A tryptophan, presenting its broad indole ring from a helix beside a proline and a glutamine, marked the site studied on bacterial cysteine synthase. The binder was a nanobody (VHH) of 117 residues, numbered sequentially like the target. All structures and binding effects were computed with a model, and none was measured.

Target sequence: MPSWVVMSAGTGGTSATIGRYIRCQGYDTQLMVVDPQNSVFLDYWQSRDAGLRSPVGSKIEGIGRPRVEPSFIPDVVDEMLRVPDAASVATAHWLETQLGRKVGASTGTNMWGALQLAVRMREAGKTGSIVTLLCDSGERYLDTYYNAGWVQANIGDIAPWKTQIAGMLK

Starting nanobody: QVQLAESGGGLVQPGGSLRLSCSASGGYSDTYLNGWYRQAPGKQRELVASINEFIRGYTNYADSVKGRFTISRDNVEKRVYLEMNNLKPEDTAVYYCNALVVSGSYWGQGTQVTVSS

Predicted starting complex, target first:
Amino acid sequence: MPSWVVMSAGTGGTSATIGRYIRCQGYDTQLMVVDPQNSVFLDYWQSRDAGLRSPVGSKIEGIGRPRVEPSFIPDVVDEMLRVPDAASVATAHWLETQLGRKVGASTGTNMWGALQLAVRMREAGKTGSIVTLLCDSGERYLDTYYNAGWVQANIGDIAPWKTQIAGMLK
Amino acid sequence: QVQLAESGGGLVQPGGSLRLSCSASGGYSDTYLNGWYRQAPGKQRELVASINEFIRGYTNYADSVKGRFTISRDNVEKRVYLEMNNLKPEDTAVYYCNALVVSGSYWGQGTQVTVSS
């Protein structure tokens, strides 16, 4: 069994199923759910306020919600991390250099969380594995997440986030 | 909007020390991490040091400054410091404070550090 499962949430149904399974089986595996900008899941996980709203939605396709979803179950989520959109895109770009193929930005969101946990484990002298999800082919996003002009206009400067990834890997 | 202000730059002789300070004000959600960057004339801006809030203050340093520079943060006053010891001429640059937060990356105006005999 892995030490960590890292994933994002759309409706919250998958994280609920995985988190319930881990707890039902008594595994030591921990569940991290990463949450993009303009999503209320992390805020709900912290406050338990089901009335939370965001005036805008996530720019990372397929994940995050501007309203609390009934299918998202905060009690089975061990840790959450807010991931800036620029970190997600920077990480997707880094993954392309590692995998030899483009991935979706939500995979970048997941992997950013996984990289943070990997550094935490290294600094603590802990061993173990981290499992995450590859969500989409990046070929759908050639005009968006893999277009420098679009990224600058809609996401912002990703260079500082790429610098942080490089630092974490050394 | 986050506003950053640097201080502590100046002229110092080789082997000397300086302490840079960066204060943050304005509205922003969570600070993800803070950094000091520098840019020498004709060169690209480079990371000098960063401190990560998620990994309990995990710090990262450029190889050229390891053992000489120390980054630290006062989370209550929202201040970030860079202690610079055993300064060398190649440390001469404009030093920029940076905050990486959920809404974006914010930069100060920079402070000049000059190491010259």

That tryptophan, Trp161, lay against the nanobody's Tyr32 in CDR1 and Leu100 in CDR3, while CDR2 met the target helix running through Gln116 to Glu123. Each variant was compared with the reference, the best design up to that point, which was initially the starting nanobody.

Val101→Thr, in CDR3, made predicted binding far weaker. The valine had only grazed the target's Pro84 and Trp161, yet exchanging a methyl for a hydroxyl left the model unable to place the nanobody reliably. Such marginal contacts did not explain the loss.

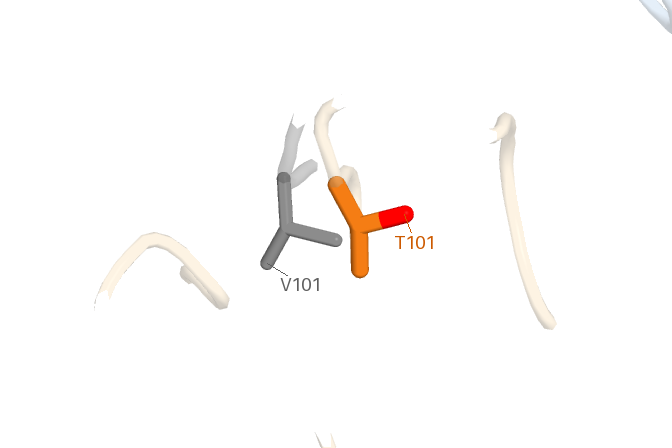
Val101→Thr, with the old side chain gray and the new one orange; target residues, blue in the close-ups, are too distant to be drawn here. The close-ups each come from a single predicted structure, whose polar contacts are dashed; the description keeps to bonds found in a majority of the models.

With Leu33→Ile in CDR1, predicted affinity was much lower. The leucine had rested against the target's Gln164, whereas the variant had no dependable bound arrangement. Isoleucine is equally hydrophobic but branches nearer the backbone, so shape was the likely difficulty.

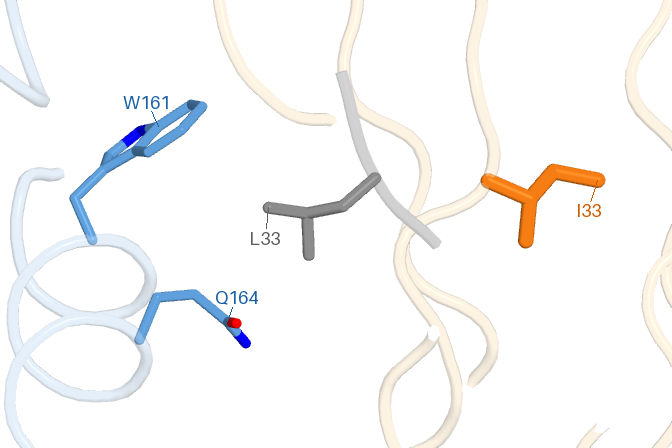
Leu33→Ile, laid onto the earlier design's pose, with the target's Trp161 and Gln164.

The CDR2 mutation Ile55→Leu gave a far poorer predicted binder. Isoleucine had lain along the target helix at Gln116, Val119 and Arg120; with leucine, the docking was uncertain. The branched side chain may have fitted this surface better than its isomer could.

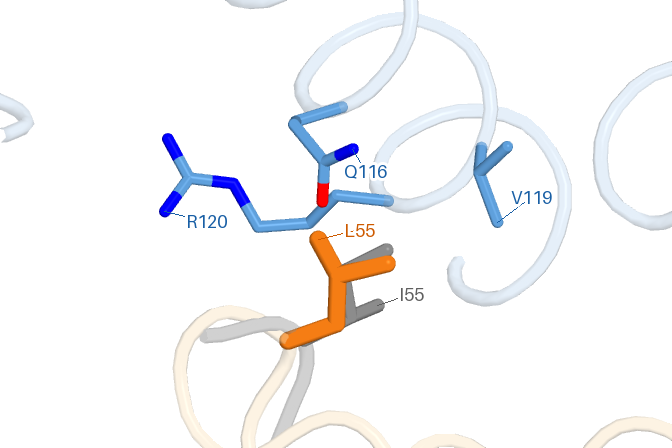
Ile55→Leu with the target's Gln116, Val119 and Arg120.

Ser50→Leu, also in CDR2, weakened predicted binding. The serine had formed a hydrogen bond with the target's Gln164, and leucine merely leaned on the same residue. A nonpolar contact apparently made an inadequate substitute for a polar partner to the glutamine amide.

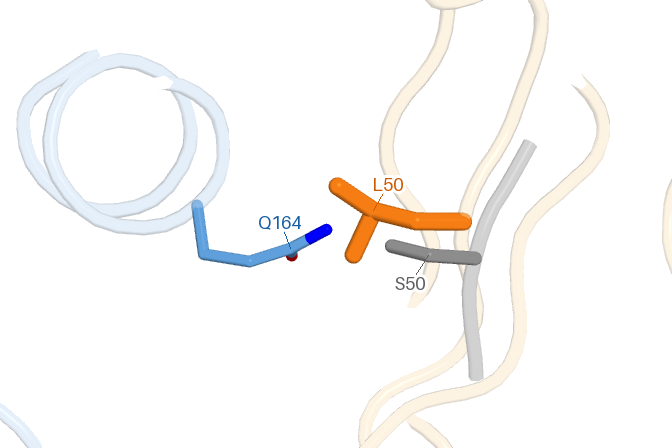
Ser50→Leu with the target's Gln164.

After Phe54→Leu in CDR2, the nanobody was much less likely to bind, by the model. The phenyl ring had sat between the target's strand residues Met32, Glu79 and Leu81 and its helical Gln116 and Arg120. No convincing complex emerged with leucine, which perhaps lacked the size and flat face to span that space.

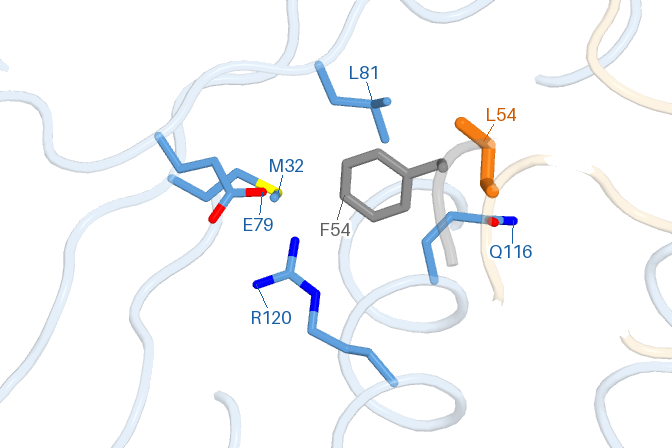
Phe54→Leu with the target's Met32, Glu79, Leu81, Gln116 and Arg120.

Ser105→Arg in CDR3 lowered predicted affinity sharply. The serine had just brushed the target's Pro160, and the arginine variant could not be positioned with confidence. A long, charged side chain may have been hard to accommodate beside the proline.

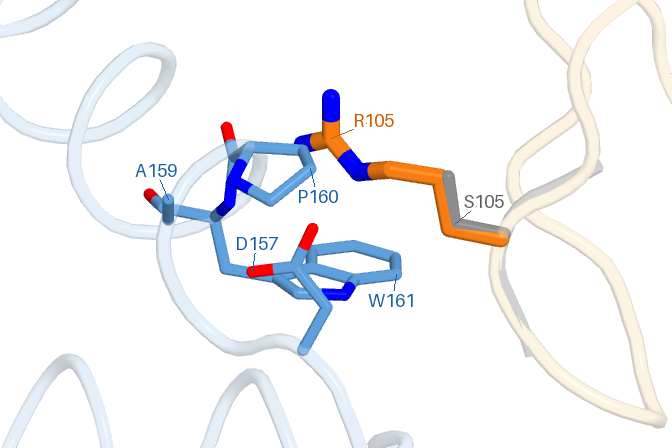
Ser105→Arg, laid onto the earlier design's pose, with the target's Asp157, Ala159, Pro160 and Trp161.

For Leu100→Ile in CDR3, predicted binding was far weaker. Leucine had covered the rings of the target's Pro160 and Trp161, a natural place for a hydrophobic group, but isoleucine yielded no trustworthy binding mode. Shifting the branch point probably spoiled a close fit.

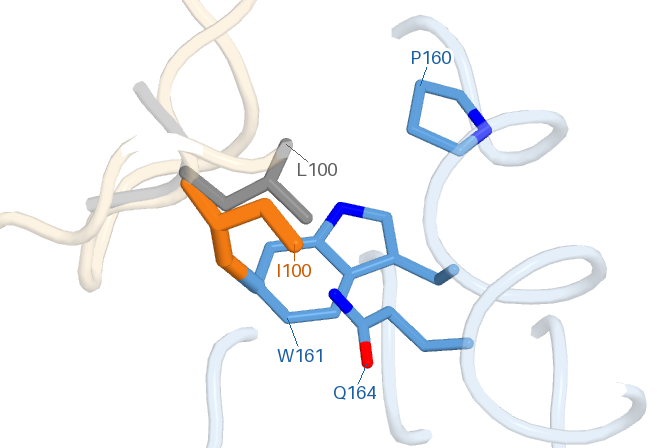
Leu100→Ile with the target's Pro160, Trp161 and Gln164.

Phe54→Asp produced a much poorer predicted binder, with no reliable placement on the target. Aspartate removed the ring from beside the target's Met32 and Leu81 and would have brought negative charge near Glu79. Since uncharged leucine had also fared badly, loss of the ring was the simplest shared explanation.

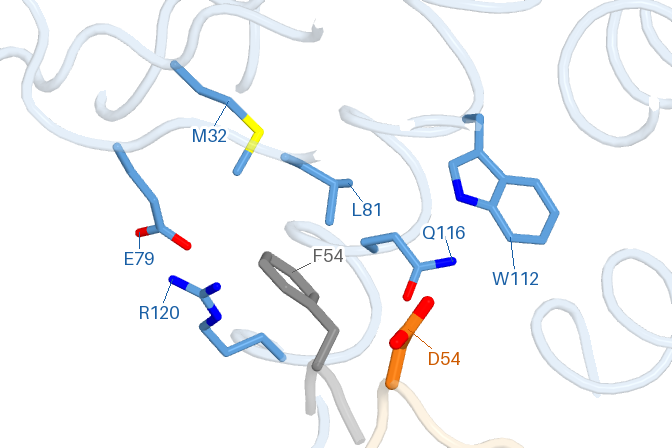
Phe54→Asp with the target's Met32, Glu79, Leu81, Trp112, Gln116 and Arg120.

Leu100→Phe left the nanobody far less likely to bind, by the model. An aromatic ring can in principle stack on proline or tryptophan, but the leucine's contacts with the target's Pro160 and Trp161 gave way to an ill-defined complex. Together with the isoleucine result, this suggested a position selective for leucine's shape.

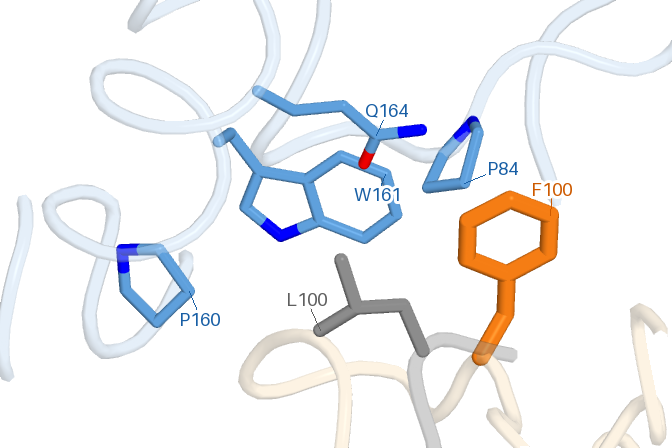
Leu100→Phe with the target's Pro84, Pro160, Trp161 and Gln164.

With Tyr32→Asp in CDR1, predicted binding was far stronger. The tyrosine had packed against the target's Leu81, Pro84, Trp112 and Trp161 and hydrogen-bonded to Trp112, whereas aspartate made no persistent contact. Elsewhere, the nanobody's Leu33 gained packing on Trp112, and its framework Trp107 reached Pro160. Removing the bulky ring may therefore have let the nanobody settle more favorably. This variant became the reference.

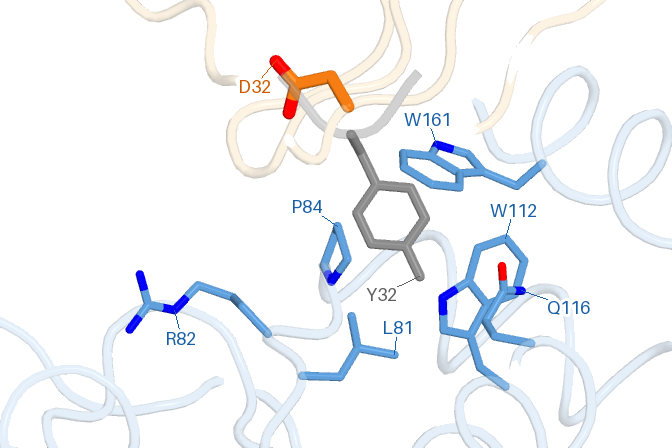
Tyr32→Asp with the target's Leu81, Arg82, Pro84, Trp112, Gln116 and Trp161.

On the Asp32 background, Gly104→Arg in CDR3 made predicted affinity much lower. Glycine had made only glancing contact with the target's Trp161, and the variant had no credible docked structure. The contacts offered little explanation, although the loop may have depended on glycine's small size or backbone freedom.

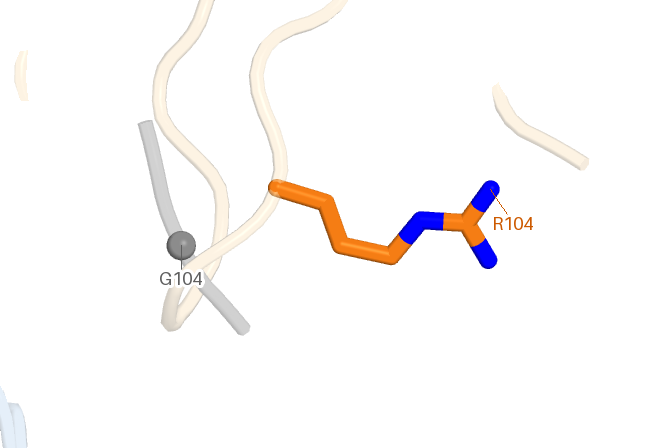
Gly104→Arg, with no target residue close enough to be drawn.

Val102→Ser, in the same loop, gave a poorer predicted binder. Valine had packed against the target's Gln37 and bonded to it through the backbone; serine kept the packing but lost the hydrogen bond. A larger, nonpolar side chain may have helped hold the main chain in register.

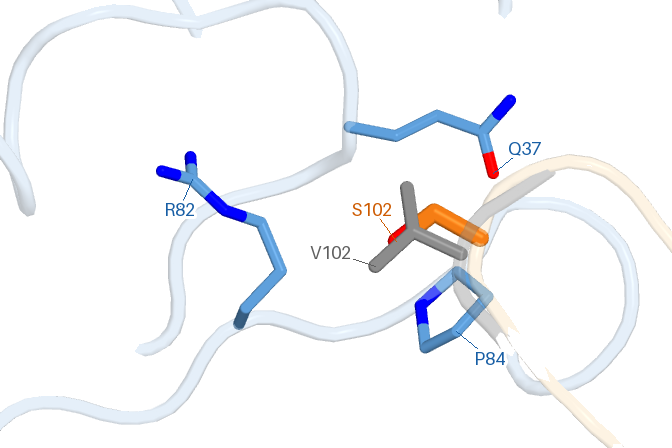
Val102→Ser with the target's Gln37, Arg82 and Pro84.

Ser105→Ala raised predicted affinity. Serine had only skimmed the target's Asp157 and Pro160, while alanine packed against Trp161. A small nonpolar group seemed to suit the indole better than either a hydroxyl or the arginine tried earlier. The mutation was carried forward with Asp32 as the new reference.

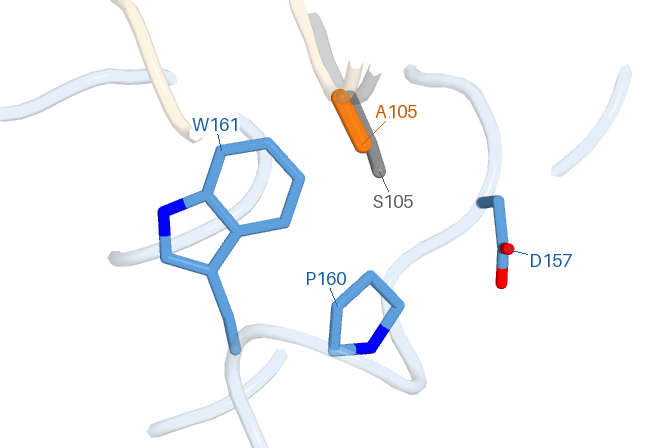
Ser105→Ala with the target's Asp157, Pro160 and Trp161.

When Ile55→Leu was repeated on this reference, predicted binding was weaker, though less drastically than before. This time leucine lay against the target's Gln116, Val119 and Arg120, as isoleucine had. The unchanged partners did not account for the difference, but both results were consistent with a finer preference for isoleucine's shape.

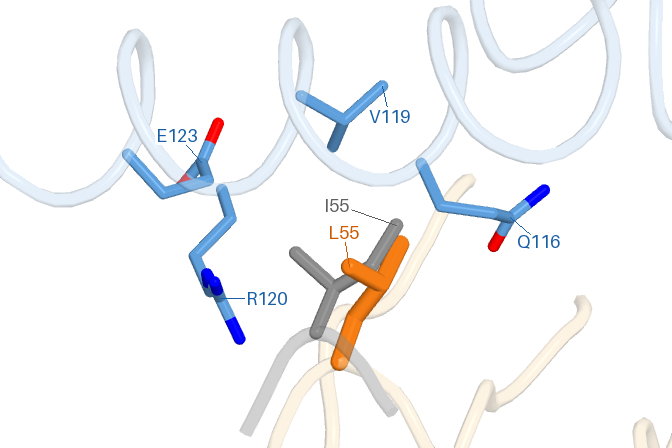
Ile55→Leu with the target's Gln116, Val119, Arg120 and Glu123.

Val102→Leu left predicted affinity about the same. Leucine preserved the backbone hydrogen bond to the target's Gln37 and the packing that valine made on Gln37 and Arg82 in this reference, and it also reached Pro84. Either aliphatic residue appeared sufficient, and the added contact brought no evident benefit, so valine was retained.

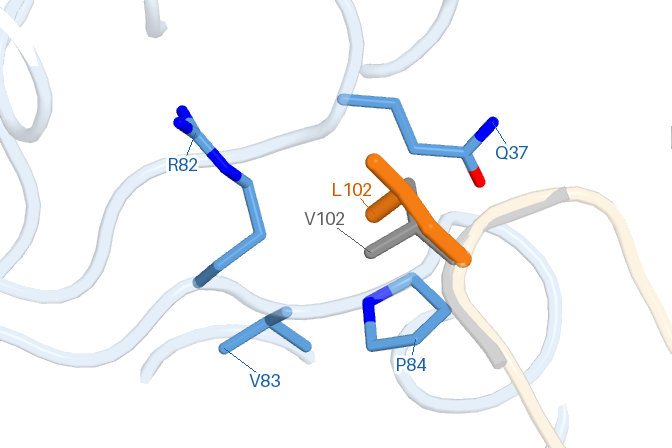
Val102→Leu with the target's Gln37, Arg82, Val83 and Pro84.

The best design overall combined Tyr32→Asp and Ser105→Ala. It was a far better predicted binder than the starting nanobody, and its interface was modelled with confidence.

Final nanobody: QVQLAESGGGLVQPGGSLRLSCSASGGYSDTDLNGWYRQAPGKQRELVASINEFIRGYTNYADSVKGRFTISRDNVEKRVYLEMNNLKPEDTAVYYCNALVVSGAYWGQGTQVTVSS

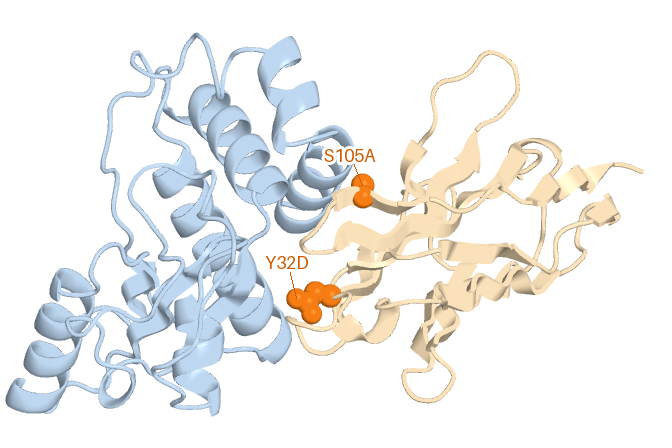
The whole final complex, with the target pale blue, the nanobody pale orange and the side chains that differ from the start as orange spheres.

The predictions favored closely fitted, nonpolar cover for the target's Pro160 and Trp161, supplied by leucine at nanobody position 100, alanine at 105 and the untested Trp107. Near the target's Gln116 they favored phenylalanine at 54, reaching Met32 and Leu81, and isoleucine at 55, lying along Val119 and Arg120. Leucine was preferred at 33, against Trp112 and Gln164, and either valine or leucine served at 102, where the backbone bonded to Gln37. The nanobody's Asn52 and Tyr58 hydrogen-bonded to the target's Gln116 and Arg122, but neither was varied.

The model disfavored tyrosine relative to aspartate at nanobody position 32, despite the ring's extensive contacts, as well as leucine at 50, threonine at 101, serine at 102 and arginine at 104 or 105. Even exchanges between leucine and isoleucine at 33, 55 and 100 lowered predicted affinity, suggesting that this surface rewarded side-chain shape more than hydrophobicity alone.